# Tuning a nanobody against the UPF0235 protein KKB68_01270

The target is KKB68_01270, a UPF0235 protein from the Patescibacteria group. The site combines an aromatic patch on a helix, a neighboring strand and positively charged loops.

Target sequence: MLIKVKVFPGSKKEKIVKKTEDSFEVMVREKPIKGMANQAVINLLEFYFKVPKQEIKLIKGFRQRNKIFEVNLKA

Starting nanobody: QVQLVESGGGLVQAGDSLTLSCAASGRGYIIIEMGWFRQHPGKEREFVASISLVSGSTYYADSVKGRFTISRDDVKNMVYLQMNSLKPEDTAVYYCAARNVGSRDYSPEDYDYWGQGTQVTVSS

Co-folded model of the target and the binder:
Amino acid sequence: MLIKVKVFPGSKKEKIVKKTEDSFEVMVREKPIKGMANQAVINLLEFYFKVPKQEIKLIKGFRQRNKIFEVNLKA
Amino acid sequence: QVQLVESGGGLVQAGDSLTLSCAASGRGYIIIEMGWFRQHPGKEREFVASISLVSGSTYYADSVKGRFTISRDDVKNMVYLQMNSLKPEDTAVYYCAARNVGSRDYSPEDYDYWGQGTQVTVSS
């Protein structure tokens, strides 16, 4: 399933909020330095969806706050 | 909603160890962080330790650093506080708490769910 994620890097808070069936807002404490914030977002998505990290792929928005992830949910 | 139930409190002597447990149950709330607070007689609740259920990162109040260890068991939905080298000053009611956000602001007002507390008494 494809999800839209708006990322707030360098936040004082770590939080995940579902906005719609396919959209989320994510706060991470990591700064928007290449790779650090993205990894923290993946960690939160793994926790939220309860799937291994290999089932979570960043598809678009590698250097943007508005990202698209593919999450493979098992039946 | 969420229920938190502490156990493991009791009367011990200075220098002893004690393990507190907190069982979390309920639905419809995403627990991001759990922590322990304590309340000395006539005082406000003070922060003791926290653990992120996302990353496993821990943080400790200076007064317990090196003596207390917070840990978790995700399978059992348990959080533990291992208290070593106990001092009479550690005497308090210990509370487990939970919130849906990770933060370095450990104000009691930011925690949504609380246990009923368990008494720890350390005699000299």

Numbering runs sequentially along each chain, with no antibody scheme. All structures and binding effects here are computed, and none are measured.

At the start, binder I30 and I32 (CDR1) and L53 and V54 (CDR2) gather around target F47. In CDR3, V101 rests against target K13 and K15, while G102 makes a backbone-to-backbone hydrogen bond with target E14. Each design is compared with the parent sequence, meaning the best one so far.

## 1. I32E

Here's what I32E does to this binder: it lowers predicted affinity. The isoleucine sits against target F47, whereas the glutamate touches and hydrogen-bonds to target Y48 in a different pose. A charge probably fits poorly in this hydrophobic cluster, even with a polar partner. I32 stays.

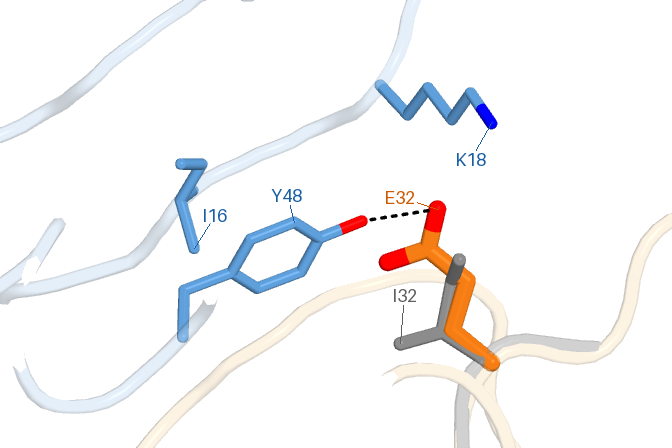
I32E near target I16, K18 and Y48, with the old binder overlaid on the new pose (old side chain gray, new orange, target residues blue). Here and below, any dashes link polar atoms that lie close in one sampled model; only those that persist from model to model count as bonds in the text.

## 2. I32V, S52D, G102F

What is modeled here is I32V with S52D and G102F, and it appears to impair binding. The pose shifts, and binder position 32 leaves target F47 for K18. Binder F102 bonds to the backbone of target I16 instead of E14 and leans on F47 and Y48, while binder D52 loses serine's faint contact with target E14. The new ring may pull CDR3 toward the aromatic patch, but no swap is isolated. None is kept.

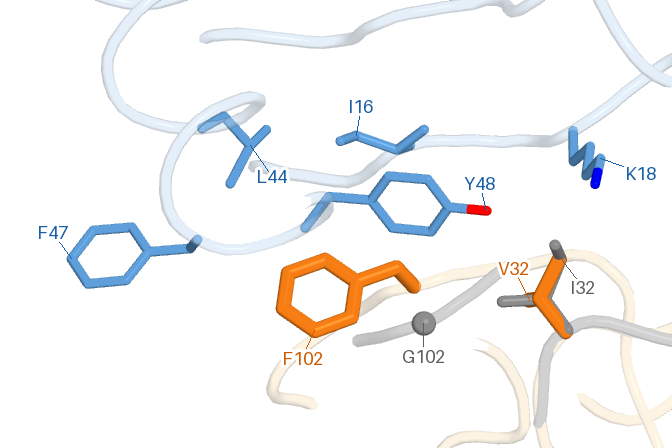
G102F and I32V near target I16, K18, F47 and Y48, with the old binder overlaid on the new pose.

## 3. S103T

The predicted outcome of S103T is an essentially unchanged complex. This CDR3 serine grazes target K12 and R29, while threonine settles against target K13. The extra methyl group apparently adds little, so S103 stays.

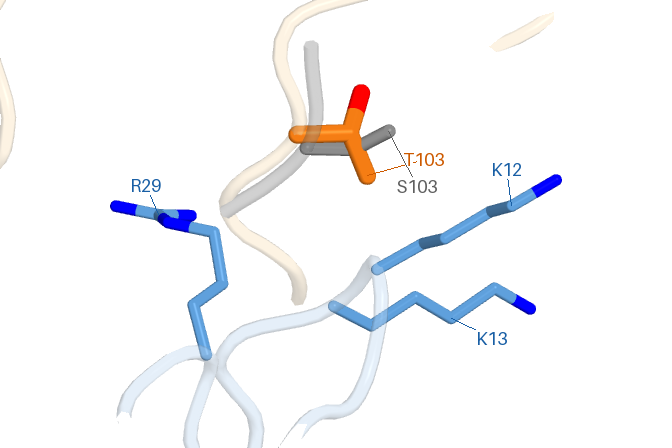
S103T beside target K12, K13 and R29.

## 4. I32L, N100S, S103P

Placing I32L, N100S and S103P in the binding loops strongly disfavors predicted binding. In the parent sequence, I32 contacts target F47, and N100 and S103 brush the target's basic residues. The variant cannot be placed reliably, so there are no new contacts to interpret. Proline might distort CDR3 by restricting its backbone, but that is a guess. All three are dropped.

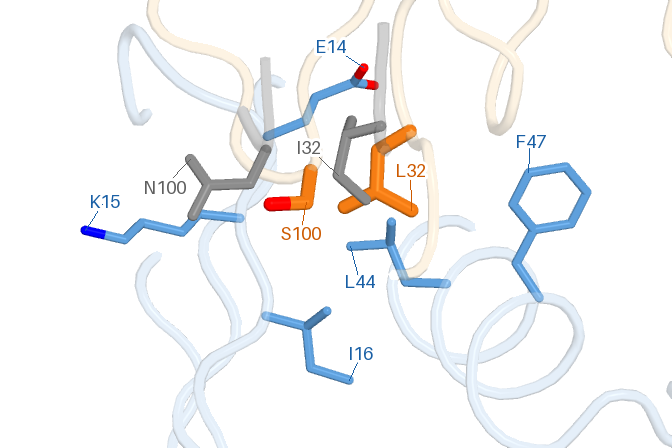
I32L and N100S with target E14, K15, I16, L44 and F47.

## 5. R104Y

By the model's reckoning, R104Y makes a weaker binder than the parent sequence. The CDR3 arginine only skims target R29, while tyrosine lies against it. Replacing a like charge with a ring sounds helpful, so the contacts don't explain this loss. The swap is discarded.

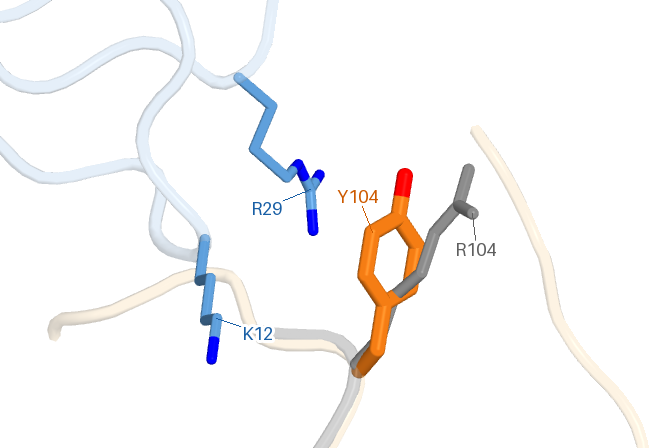
R104Y beside target K12 and R29.

## 6. V101Y

Here's what V101Y is predicted to do: raise affinity. Both residues contact target K13 and K15 from CDR3, so the partners are the same. A broad aromatic ring probably covers the long lysine side chains better than valine can, and may attract their charged ends. Y101 joins the parent sequence.

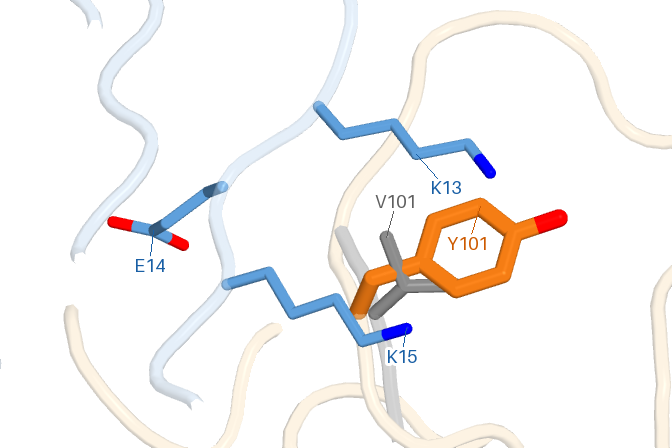
V101Y with target K13, E14 and K15.

## 7. S52R, R104D, S107R

This design models S52R, R104D and S107R together, and they appear to enhance binding. In the current parent sequence, R104 sits close to target R29, positive against positive. D104 turns that into a salt bridge. Binder I30 also picks up contact with target F47.

In CDR2, position 52 trades a light touch on target E14 for a like charge near target R29, while binder position 107 has no lasting contact before or after. The charge reversal is a plausible cause of the gain, though it isn't tested alone. All three swaps carry forward.

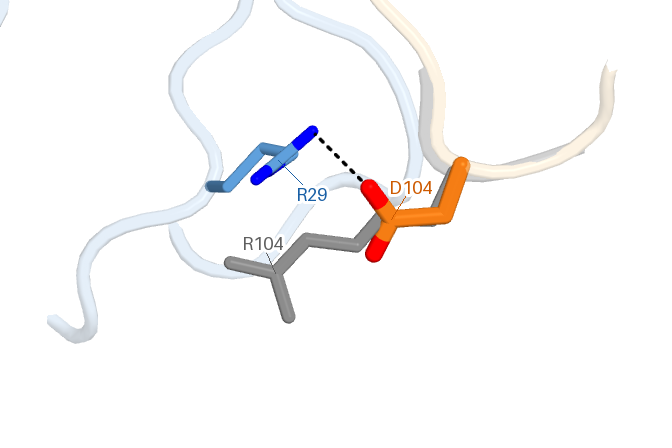
R104D beside target R29.

## 8. I32L

The computed outcome of I32L is a complex about as stable as before. Leucine keeps the contact with target F47 and also reaches target K15 and L44. Either hydrophobic side chain seems adequate here, and the wider reach brings no clear benefit. I32 stays.

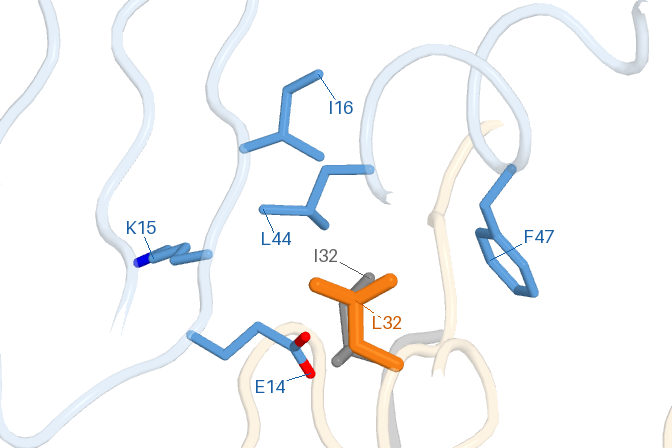
I32L among target K15, L44 and F47.

## 9. I31F, V54Y, N100Y

I31F, V54Y and N100Y, one in each CDR, strongly disfavor binding in the model. Binder Y54 still contacts target E14 and F47, exchanges N43 for L44, and adds a hydrogen bond to E14. Binder R52 gains a salt bridge to that same glutamate, while binder F31 and Y100 remain marginal.

These contacts don't account for so large a drop. Three added rings may crowd the loops, but none can be singled out. The set is dropped.

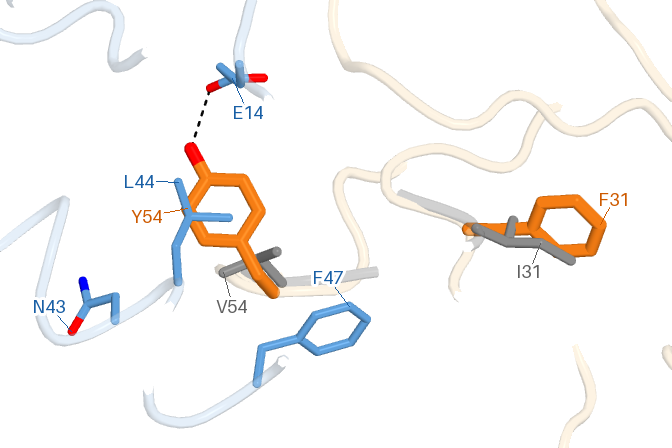
V54Y and I31F with target E14, N43, L44 and F47.

## 10. D104N

By the model's reckoning, D104N binds about as well as the parent sequence. The salt bridge to target R29 disappears, and asparagine finds no stable partner. That suggests the bridge itself contributes little. Removing arginine may have mattered more in design 7, although R104Y shows that removal alone is no guarantee. D104 stays.

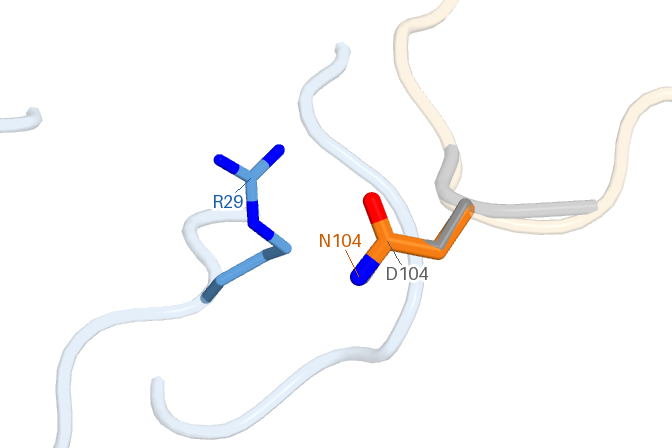
D104N beside target R29.

## 11. L53A, N100L, Y101D

Here's what L53A, N100L and Y101D do together: they sharply lower predicted affinity. No dependable pose emerges. The swaps shorten binder L53, which lies on target F47, and remove the ring from target K13 and K15, while binder N100 had only glancing contacts. Lost packing is a reasonable inference, and an acid aimed at the lysines doesn't rescue the combination. Nothing carries forward.

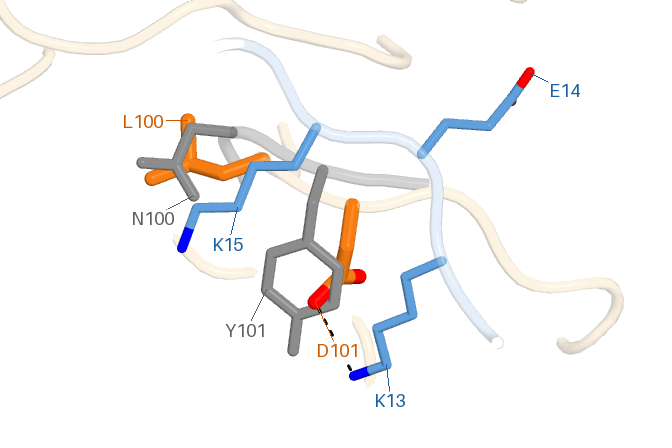
Y101D and N100L with target K13, E14 and K15.

## 12. Y59D

The swap modeled here is Y59D, and it appears to leave binding largely unaffected. The CDR2 tyrosine hardly reaches target R29, and aspartate makes no persistent contact. Elsewhere, target E14 gains packing from binder I32 and a salt bridge from binder R52, without a net benefit. Position 59 looks peripheral, and Y59 stays.

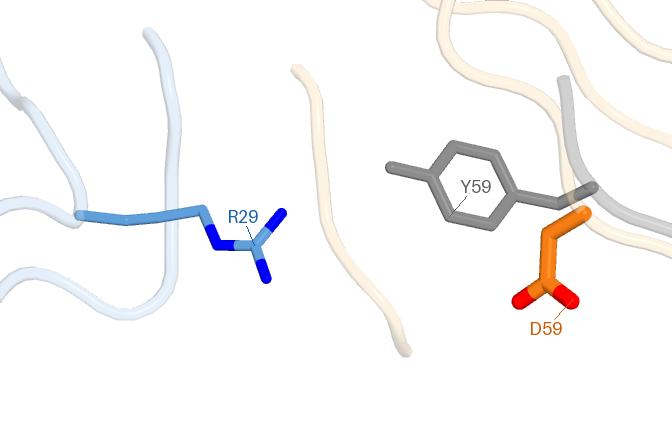
Y59D with target R29.

## 13. I30V, L53M, Y59E

The outcome of I30V, L53M and Y59E is little change in predicted stability. The shorter V30 keeps target Y48 but loses F47, while binder M53 takes over leucine's place on target F47. Binder E59 is disengaged, and the target E14 contacts from design 12 reappear. The cluster seems to tolerate conservative hydrophobic swaps, but the parent sequence stands.

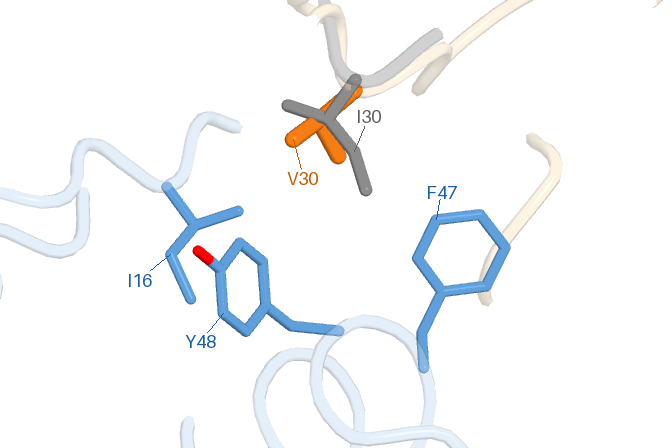
I30V near target I16, F47 and Y48.

## 14. I32L, N100D, G102A

Within the binding loops, I32L, N100D and G102A have a roughly neutral influence on predicted binding. L32 again reaches target K15, L44 and F47, and binder D100 turns a faint contact into a salt bridge with target K15. Binder A102 preserves the backbone bond to target E14, but binder I30 loses target F47. Gains and losses may cancel. Alanine looks acceptable in this company, though none of the swaps is kept.

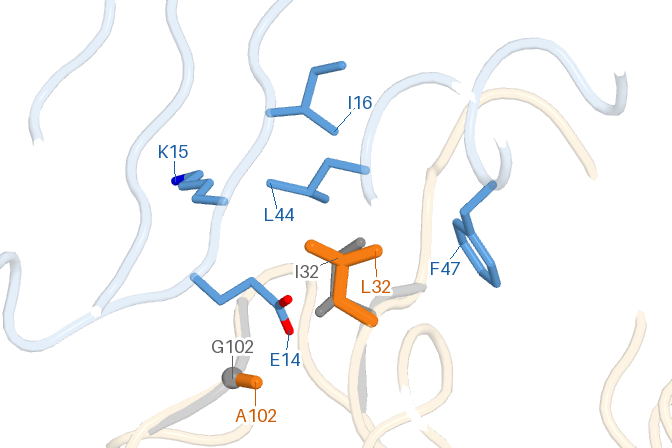
I32L and G102A with target E14, K15, L44 and F47.

## 15. G102R

The model rates G102R a far weaker binder than the parent sequence. The backbone bond to target E14 survives, but the new arginine lies near target R29. Binder R52 shifts from that residue to a salt bridge with target E14, and binder V54 loses its contact with the glutamate. Bulk and repulsion probably both disturb this spot. G102 stays.

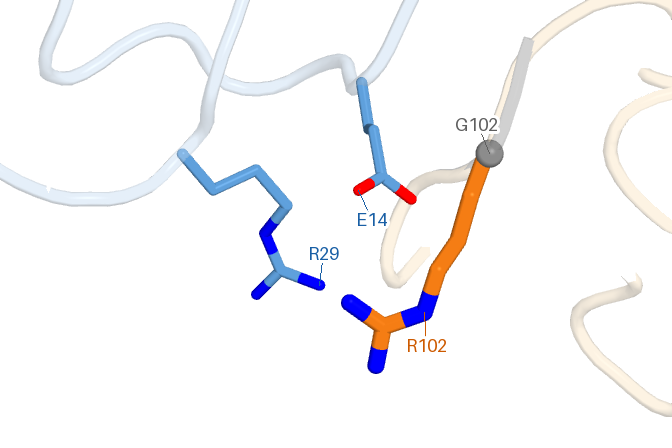
G102R with target E14 and R29.

## 16. G102K

Here's what G102K does: it greatly lowers predicted affinity. Glycine's backbone bond to target E14 gives way to a complex too uncertain to read. Lysine is long and positive like arginine, so the same explanation may apply. The swap is discarded.

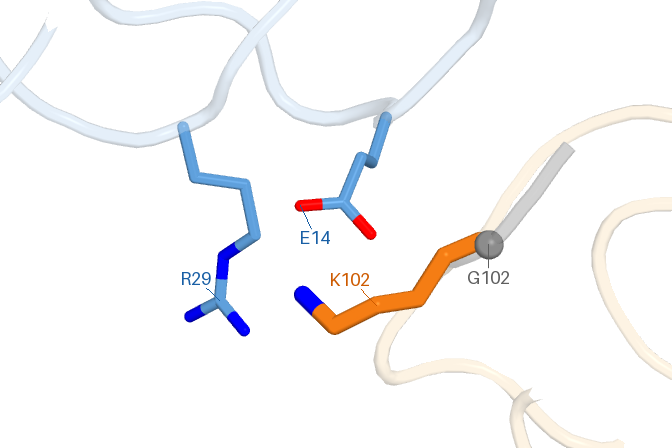
G102K with target E14 and R29.

## 17. Y59R, G102L, D104Q

What is modeled in this case is Y59R, G102L and D104Q, and the set appears to impair binding severely. No trustworthy pose remains to compare with the parent sequence's bonds to target E14 and R29. Given the other large residues tried at binder position 102, leucine is a suspect, although the set also adds positive charge against a basic site. It is not kept.

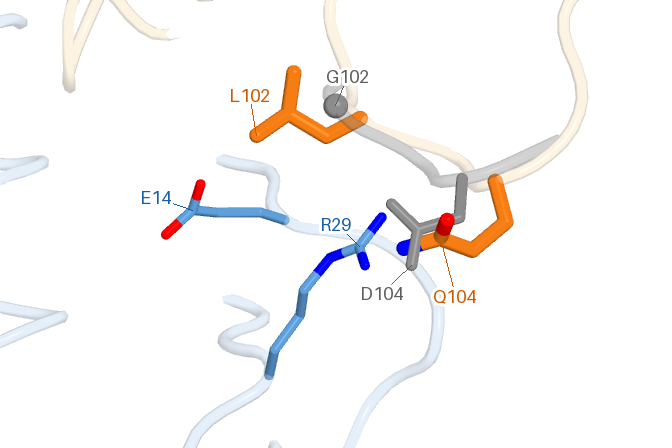
G102L and D104Q with target E14 and R29.

## What this target wants from a binder

The best sequence is design 7, carrying S52R, V101Y, R104D and S107R. It has a confidently modeled interface and is predicted to bind far better than the start.

Final sequence: QVQLVESGGGLVQAGDSLTLSCAASGRGYIIIEMGWFRQHPGKEREFVASIRLVSGSTYYADSVKGRFTISRDDVKNMVYLQMNSLKPEDTAVYYCAARNYGSDDYRPEDYDYWGQGTQVTVSS

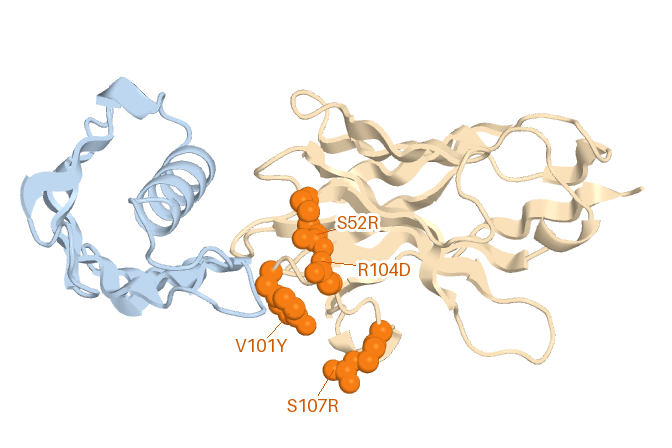
The whole final complex, with the target pale blue, the binder pale orange and the side chains changed from the start as orange spheres.

The predictions favor medium-sized hydrophobic side chains at binder positions 30, 32, 53 and 54, around target F47 and Y48. In CDR3, they favor tyrosine at 101 against target K13 and K15, the only gain traced to a single swap. Binder position 102 does best small, with its backbone bonded to target E14. Near target R29, aspartate or asparagine serves at binder position 104, alongside R52 and R107, whose separate contributions are unknown.

They argue against glutamate at 32, tyrosine at 104, simultaneous aromatic swaps at 31, 54 and 100, and especially long, positive side chains at 102.